# Reading an antibody interface on bacterial S23 ribosomal protein

Our target is the bacterial S23 ribosomal protein: MHKFKELKVWQKAMELVKETYIITSQLPKSEQFGLISQINRCAVSIPSNIAQGAGRNSPKEFLHFLSISNGSAYELETQLLLTEELGFTKQENLQKHFELINEVCSMNYALQNHLKHK

Our starting antibody Fv is: VH: EVQLVQSGAEVKKPGASVKVSCKASGYDLRYFFMHWVRQAPGQGLEWIGGIFPLRGSTKYRQKFQGRVTMTADTSTSTVYMELSSLRSEDTAVYYCARFLRPVDDGSDPYLTDVWGQGTLVTVSS VL: DVQVTQSPSSLSASVGDRVTITCRSSQSISSISRSNELSWYLHKPGKAPQLLIYEASNRASGVPDRFSGSGSGTDFTLTISSLQPEDFATYYCMQKYLMSATFGQGTKVEIK

Backbone model:
Amino acid sequence: MHKFKELKVWQKAMELVKETYIITSQLPKSEQFGLISQINRCAVSIPSNIAQGAGRNSPKEFLHFLSISNGSAYELETQLLLTEELGFTKQENLQKHFELINEVCSMNYALQNHLKHK
Amino acid sequence: EVQLVQSGAEVKKPGASVKVSCKASGYDLRYFFMHWVRQAPGQGLEWIGGIFPLRGSTKYRQKFQGRVTMTADTSTSTVYMELSSLRSEDTAVYYCARFLRPVDDGSDPYLTDVWGQGTLVTVSS
Amino acid sequence: DVQVTQSPSSLSASVGDRVTITCRSSQSISSISRSNELSWYLHKPGKAPQLLIYEASNRASGVPDRFSGSGSGTDFTLTISSLQPEDFATYYCMQKYLMSATFGQGTKVEIK
Repeated sequence: MHKFKELKVWQKAMELVKETYIITSQLPKSEQFGLISQINRCAVSIPSNIAQGAGRNSPKEFLHFLSISNGSAYELETQLLLTEELGFTKQENLQKHFELINEVCSMNYALQNHLKHK
Repeated sequence: EVQLVQSGAEVKKPGASVKVSCKASGYDLRYFFMHWVRQAPGQGLEWIGGIFPLRGSTKYRQKFQGRVTMTADTSTSTVYMELSSLRSEDTAVYYCARFLRPVDDGSDPYLTDVWGQGTLVTVSS
Repeated sequence: DVQVTQSPSSLSASVGDRVTITCRSSQSISSISRSNELSWYLHKPGKAPQLLIYEASNRASGVPDRFSGSGSGTDFTLTISSLQPEDFATYYCMQKYLMSATFGQGTKVEIK
């Protein structure tokens, strides 16, 4: 059984959520129920799926939820790129978010490989 | 058996460019950050920059911004660092490295710290 | 860029001595991860740096018990409890955050 709060990938994903809420608070108010809602929900799913998988006491189920979490990281990346393409954000204001997404994806991949070879 | 193998020593004149290669084996290059670190004679270790090969994302120390380019060729499992407008103070041993990434589930780290053997670049007139 | 300062820049010691090296970062990362992404390296001329300590206090594989790390926030310490002949080298702390890394200027440990 994993204590999910001790997983570095979960901790980094939580940091990504915090930073995501900061940037979405700066989006146009007209996007409250559009991009703001979608982006925040996607960001939250990243650490949520990691935690859910860790609680299953099965490497196979953990791998499944890590895969779902990684998919949400790609979805978040897409949504943040869209905010730039639509002119709601500037590229330099998203650099930290993309670095966090890359770090989370890298940690997730490494953990999945560890579990596959356990 | 994770290994990083770098290209051989280079001698360059001031104003030229150098491109150092770092070939990775024993793991999937795409999903791990690769860093470049140098040490000039009598100096400490200096981080130059890094790349995430999956996306080609790079970040460079400010003092190298504009002179360094890092690229990855995932089909050959190789990362490159190119440094342009060379000066005598760029004489150094250049290392590629994959830094350790720990696992906190009470098991051994699932990554190890891996360094290339180093590449001496000498800039002289 | 985060600045990392080591102290002292050099020291002389004898085999058997207790050696303490400190590292101060210009900023602590305020986040849930709190990462303690501070590492200690040993470096000898002609060889690649060798990882000693990761996440401030964890010994890397194969590193002898005489090496220990401590600290949090901005202040970190490497201790060698009983210096051995092979420990005469230059030591670096390194703070990593996301893609960025910063080495301290180094501490040269010389034989007295």

Every structure and binding outcome here is computed, not measured.

## The heavy-chain CDR1 and CDR2 loops

We begin with heavy-chain Tyr31→Lys and Phe33→Ile, numbering sequentially along each chain. Tyr31 rests against target Tyr109 and hydrogen-bonds through its backbone to target Ser106, while Phe33 covers target Asn102, Glu103 and Ser106. With these edits in place, predicted binding is weaker than for the starting design, which remains our incumbent, the best so far.

Lys31 keeps the tyrosine's contacts, but Ile33 only grazes target Glu103. The lost packing may contribute, although a paired change cannot tell us that either ring is required.

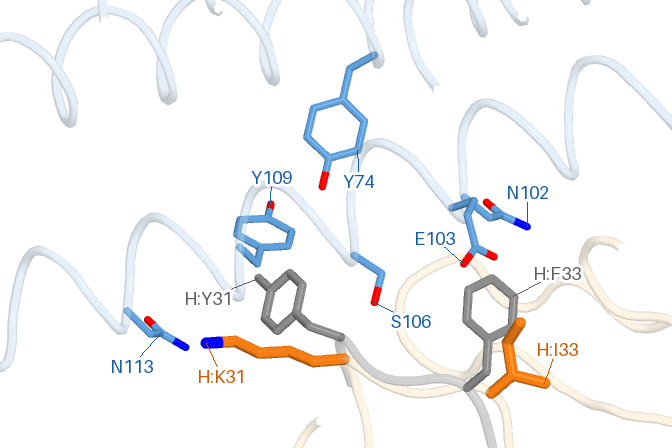
Heavy-chain Tyr31→Lys and Phe33→Ile, with old side chains in gray, new ones in orange, and target residues including Asn102, Glu103, Ser106 and Tyr109 in blue. Only one of the repeated predictions is pictured each time, with dashes for its possible hydrogen bonds; the description keeps to bonds found in a majority of the models.

Next, take heavy-chain Arg55→Tyr, Lys59→Arg and Tyr110→Ile. Arg55 lies against target Tyr74, forms a salt bridge with Glu77 and hydrogen-bonds to Asn102. Lys59 pairs with target Glu99, and Tyr110 touches target His114. For this variant, predicted affinity declines sharply.

Arg59 preserves its salt bridge. Tyr55 still packs but makes none of the arginine's polar bonds, and Ile110 loses target His114. Those losses are the likelier causes, though we cannot separate them.

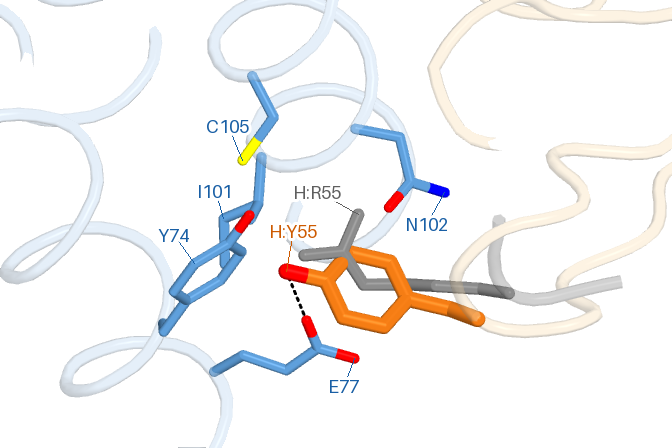
Heavy-chain Arg55→Tyr beside target Tyr74, Glu77 and Asn102.

## The light-chain contacts and their heavy-chain neighbors

Now we combine heavy-chain Leu54→Met with light-chain Glu55→Tyr and Met99→Lys. Leu54 brushes target Tyr74, Glu55 forms a salt bridge with target Lys8, and Met99 leans on target Glu99. These edits modify both chains, and predicted affinity falls steeply.

No reliable bound arrangement emerges, so we have no new contacts to inspect. Tyrosine cannot supply the charge that paired with target Lys8, which is one possible cause.

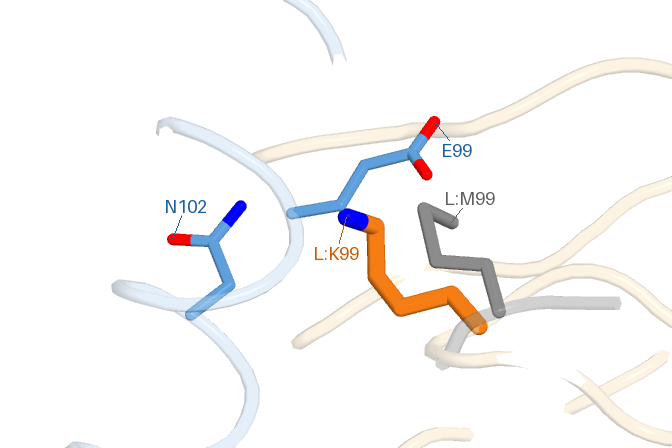
Light-chain Met99→Lys with target Glu99 and Asn102.

Consider light-chain Tyr97→Ala alone. This tyrosine hydrogen-bonds to target Glu15 and Lys96. With alanine introduced, computed affinity drops a long way.

Again the antibody cannot be placed with confidence, but here a single edit is responsible. Presumably the site needs the tyrosine's reach, ring or hydroxyl, and alanine offers none of them.

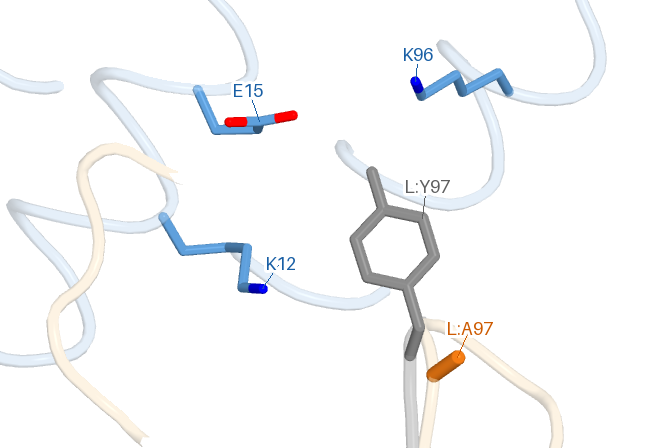
Light-chain Tyr97→Ala with target Lys12, Glu15 and Lys96.

Our next variant carries heavy-chain Phe32→Asn and Arg55→Phe, plus light-chain Met99→Val. Phe32 sits against target Tyr109 and Ala110, Arg55 engages target Tyr74, Glu77 and Asn102, and Met99 touches target Glu99. With these in place, modelled binding is far weaker than for the incumbent.

The complex is too uncertain to read. Chemically, asparagine gives up a broad nonpolar surface and phenylalanine's side chain cannot hydrogen-bond to target Asn102, but any of the edits could matter.

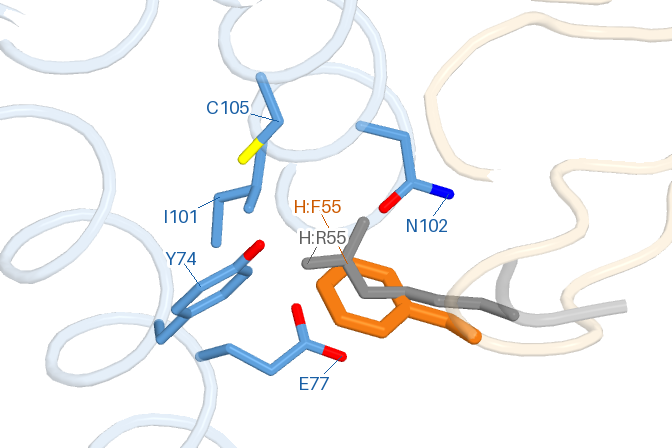
Heavy-chain Arg55→Phe with target Tyr74, Glu77 and Asn102.

## Around heavy-chain CDR3 and light-chain CDR1

Turn to heavy-chain Val103→Leu and Asp105→Glu. Val103 has no stable contact with the target, and Asp105 only skims target Leu7, His114 and Lys118. For this variant, predicted affinity improves, and both edits pass into a new incumbent.

Leu103 now reaches target Ala110 and His114, while Glu105 finds no steady partner in this complex. The extra carbon of leucine plausibly closes a packing gap, although neither edit is tested alone.

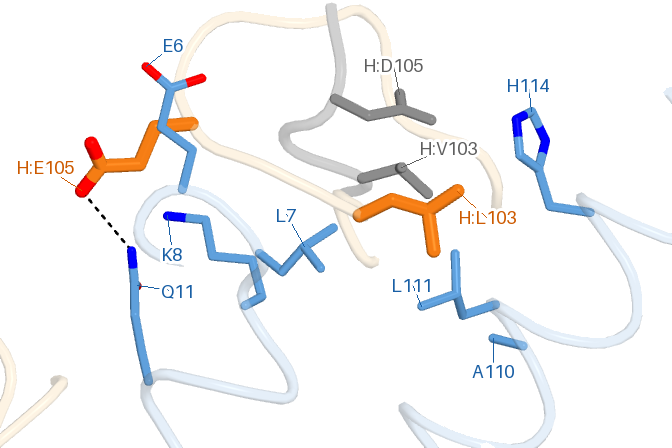
Heavy-chain Val103→Leu and Asp105→Glu among target Glu6, Leu7, Lys8, Ala110 and His114.

What about light-chain Ser35→His? The serine makes no lasting contact with the target. The binder changes through this edit alone, and its expected affinity holds about steady, so we keep the incumbent.

His35 does form a hydrogen bond to target Lys8. Perhaps that bond merely replaces one to water, which would leave little net gain.

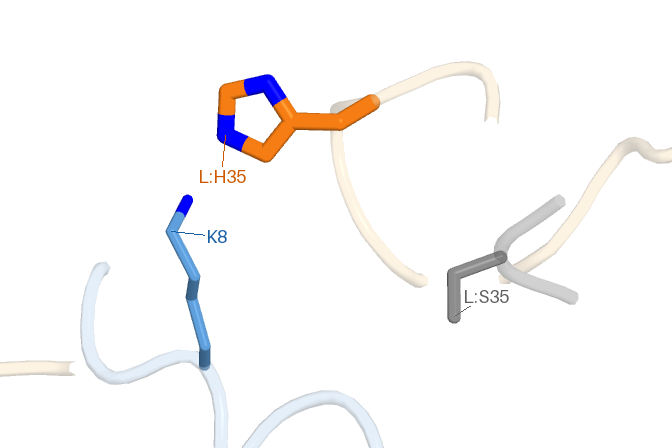
Light-chain Ser35→His near target Lys8, with the old binder laid onto the new pose.

Now take heavy-chain Phe33→Pro, Arg55→Asn and Asp104→Phe. Phe33 covers target Asn102, Glu103 and Ser106, Arg55 bonds to target Glu77 and Asn102, and Asp104 lies against target Leu7. With these introduced, predicted affinity rises, and all three are carried forward.

Phe104 puts a nonpolar ring on target Leu7, probably a better match than a carboxylate. Asn55 gives up the salt bridge but keeps the hydrogen bond to target Asn102, unlike the earlier tyrosine. Pro33 scarcely meets target Ser106, so a ring at that position is dispensable in this combination. Elsewhere, heavy-chain Glu105 settles against target Glu6, and light-chain Tyr97 against target Glu15 and Lys96. The credit belongs to the set.

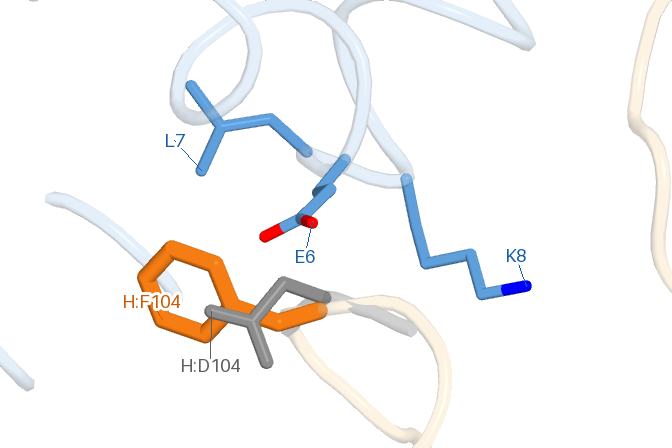
Heavy-chain Asp104→Phe beside target Glu6, Leu7 and Lys8.

Next come light-chain Ile32→Leu and Met99→Thr. In the incumbent, Ile32 contacts target Met14 and Lys18, while Met99 only brushes target Glu99. With both in place, computed binding is about the same, and neither is kept.

Leu32 loses that packing and just grazes target Gln11, while Thr99 hydrogen-bonds to target Glu99 through backbone and side chain. Gain and loss may cancel, or both may be minor.

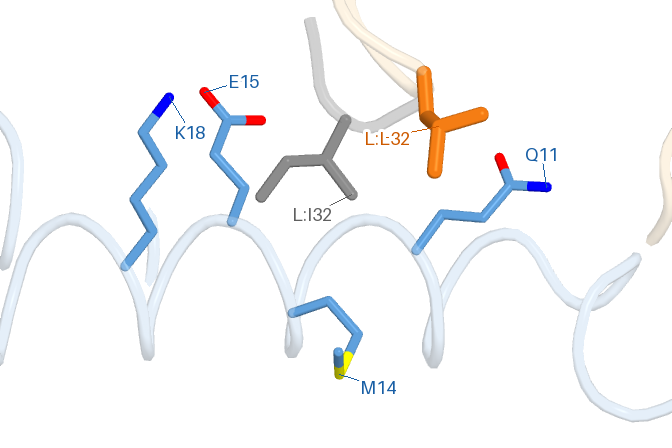
Light-chain Ile32→Leu with target Gln11, Met14, Glu15 and Lys18.

## Along the target's C-terminal helix

Here are heavy-chain Phe52→Gln, Lys59→Arg and Glu105→Ile. Phe52 rests on target Asn102 and Ser106, and Lys59 pairs with target Glu99. Glu105 by now touches target Glu6 and Gln11, with a backbone-to-backbone hydrogen bond to the former and a hydrogen bond to the latter. For this variant, modelled affinity declines.

Gln52 trades packing for a hydrogen bond to target Ser106, and Arg59 keeps the salt bridge. Ile105 retains its packing and backbone bond but loses the hydrogen bond to target Gln11. That loss or the missing ring could explain the decline.

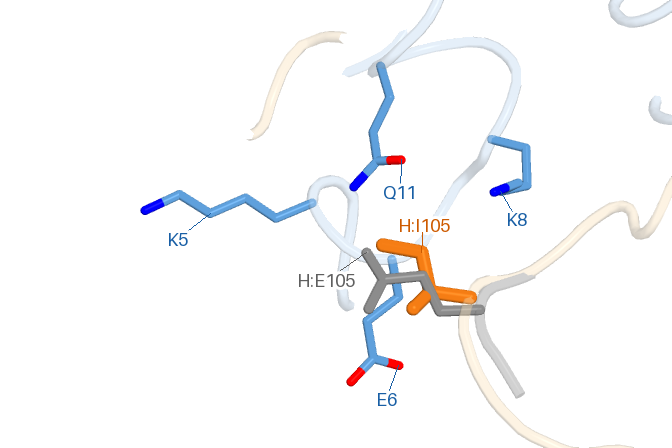
Heavy-chain Glu105→Ile with target Lys5, Glu6, Lys8 and Gln11.

Consider heavy-chain Ser57→Glu, Arg101→Asp and Leu103→Gln. Ser57 lightly touches target Asn102. Arg101 forms a salt bridge with target Glu103, hydrogen-bonds to Ser106 and lies along Met107. Leu103 nestles against target Ala110, Leu111 and His114, and its backbone bonds to that of target Lys8. These edits modify the incumbent, and predicted affinity falls heavily.

Glu57 meets target Asn102, but Asp101 has no stable partner, and Gln103 leaves the leucine's patch for target Lys8 and Met107. Neighboring heavy-chain Phe104 loses target Leu7, and Glu105 its backbone bond to target Glu6. A reasonable inference is that lost nonpolar packing, with a negative charge near target Glu103, unsettles the loop.

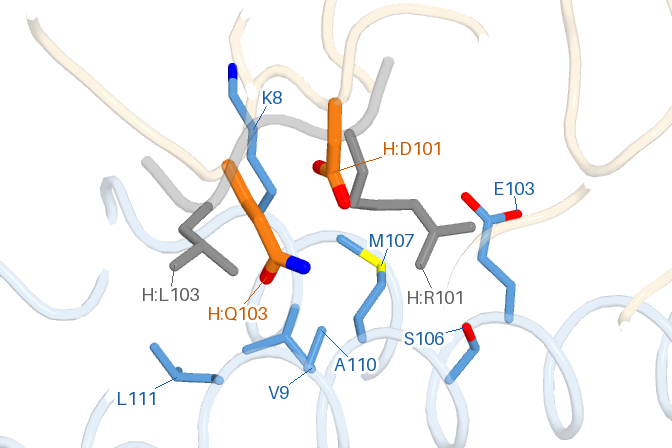
Heavy-chain Leu103→Gln and Arg101→Asp among target Lys8, Glu103, Met107, Ala110 and Leu111.

Now we pair heavy-chain Tyr110→Ser with light-chain Tyr97→Lys. Tyr110 lies across target Ala110, Asn113 and His114, hydrogen-bonding to Asn113. Tyr97 contacts target Glu15 and Lys96, hydrogen-bonding to Glu15. With both introduced, expected affinity drops far below the incumbent's.

Neither replacement holds a steady contact, even though lysine could in principle pair with target Glu15. The earlier alanine variant suggests that losing light-chain Tyr97 could account for much of this, leaving the share of heavy-chain Tyr110 uncertain.

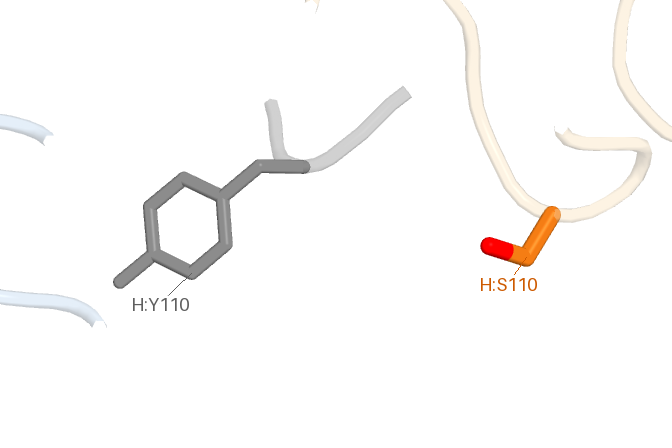
Heavy-chain Tyr110→Ser, with the old binder laid onto the new pose and no target residue near enough to draw.

Take heavy-chain Asp28→Glu and Phe52→His. Asp28 hardly reaches target Tyr109, while Phe52 covers target Asn102 and Ser106. With these in place, predicted binding is weaker than for the incumbent.

Glu28 has no settled contact, and His52 keeps target Asn102 but not Ser106. Taken with the glutamine variant, this suggests a preference for a nonpolar ring at heavy-chain position 52, though neither variant isolates it.

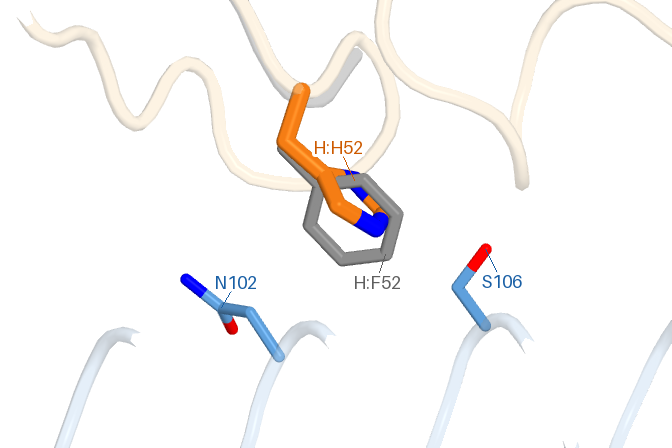
Heavy-chain Phe52→His beside target Asn102 and Ser106.

Look next at light-chain Leu98→Gln. The leucine sits among target Lys12, Glu99, Leu100 and Glu103. For this variant, computed affinity declines steeply.

Gln98 retains only target Leu100, and adjacent light-chain Tyr97 loses its packing against target Glu15 and Lys96. Charged side chains have hydrocarbon stems, and leucine probably fits among those better than a polar amide does.

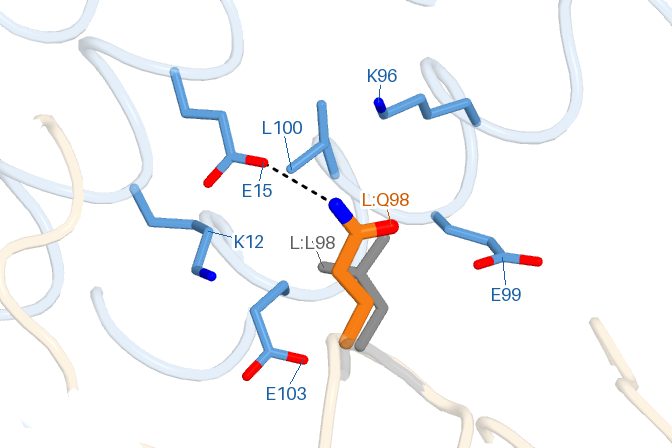
Light-chain Leu98→Gln among target Lys12, Glu99, Leu100 and Glu103.

Now consider heavy-chain Arg101→Ile. The arginine pairs with target Glu103, hydrogen-bonds to Ser106 and rests against Met107. Through this single edit the binder is modified, and its predicted affinity rises, giving us a new incumbent.

Ile101 keeps only the contact with target Met107. Nearby, heavy-chain Phe32, Leu54 and Pro102 gain packing against target Ser106, Tyr74 and Lys8 respectively, while heavy-chain Phe52 and Tyr110 lose some. Nonpolar contact with the methionine seems to matter more here than the salt bridge, which also fits the aspartate variant. Target Glu103 still has a partner in light-chain Lys96.

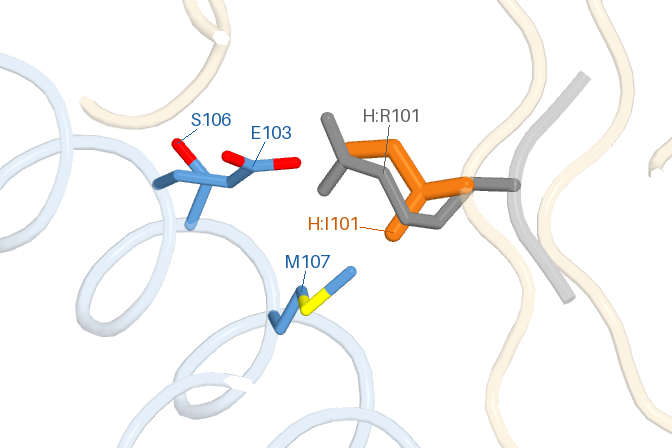
Heavy-chain Arg101→Ile with target Glu103, Ser106 and Met107.

## The whole interface

That variant is the best overall, with a confidently modelled interface and far stronger predicted binding than the start. It carries heavy-chain Phe33→Pro, Arg55→Asn, Arg101→Ile, Val103→Leu, Asp104→Phe and Asp105→Glu, with the light chain unchanged.

Its sequence is: VH: EVQLVQSGAEVKKPGASVKVSCKASGYDLRYFPMHWVRQAPGQGLEWIGGIFPLNGSTKYRQKFQGRVTMTADTSTSTVYMELSSLRSEDTAVYYCARFLIPLFEGSDPYLTDVWGQGTLVTVSS VL: DVQVTQSPSSLSASVGDRVTITCRSSQSISSISRSNELSWYLHKPGKAPQLLIYEASNRASGVPDRFSGSGSGTDFTLTISSLQPEDFATYYCMQKYLMSATFGQGTKVEIK

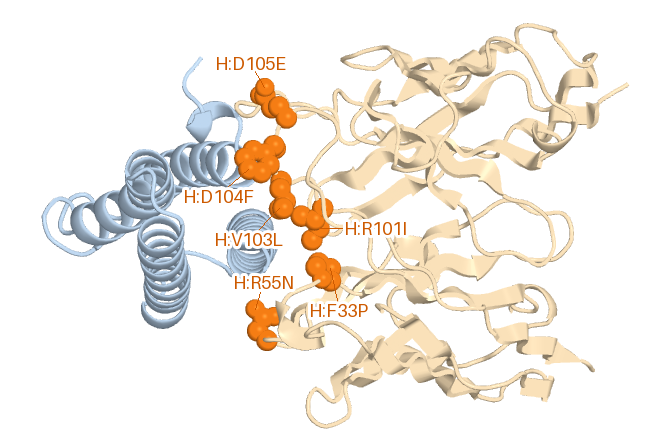
The final complex, with the target in pale blue, the binder in pale orange and side chains that differ from the start as orange spheres.

So what does this target want? In heavy-chain CDR3, the predictions favor nonpolar side chains: Ile101 on target Met107, Leu103 on target Ala110, Leu111 and His114, and Phe104 on target Leu7 and Leu111. The loop's backbone also bonds to target Glu6 and Lys8. In the light chain, they favor aromatic Tyr97 by target Lys96 and aliphatic Leu98 against target Leu100. Heavy-chain position 101 and these two light-chain positions have the clearest support, since each is tested alone.

More tentatively, the predictions favor a nonpolar ring at heavy-chain position 52 and a hydrogen-bonding side chain at heavy-chain position 55, both facing target Asn102. The best design also retains salt bridges from heavy-chain Lys59 to target Glu99, and from light-chain Glu37, Glu55 and Lys96 to target Lys12, Lys8 and Glu103 respectively.

They argue against shrinking light-chain Tyr97 or giving it a charge, and against polar replacements for light-chain Leu98 or heavy-chain Leu103. An extra hydrogen bond at light-chain position 35 or 99 brings no evident gain. What they favor is close nonpolar packing, with polar partners arranged around it.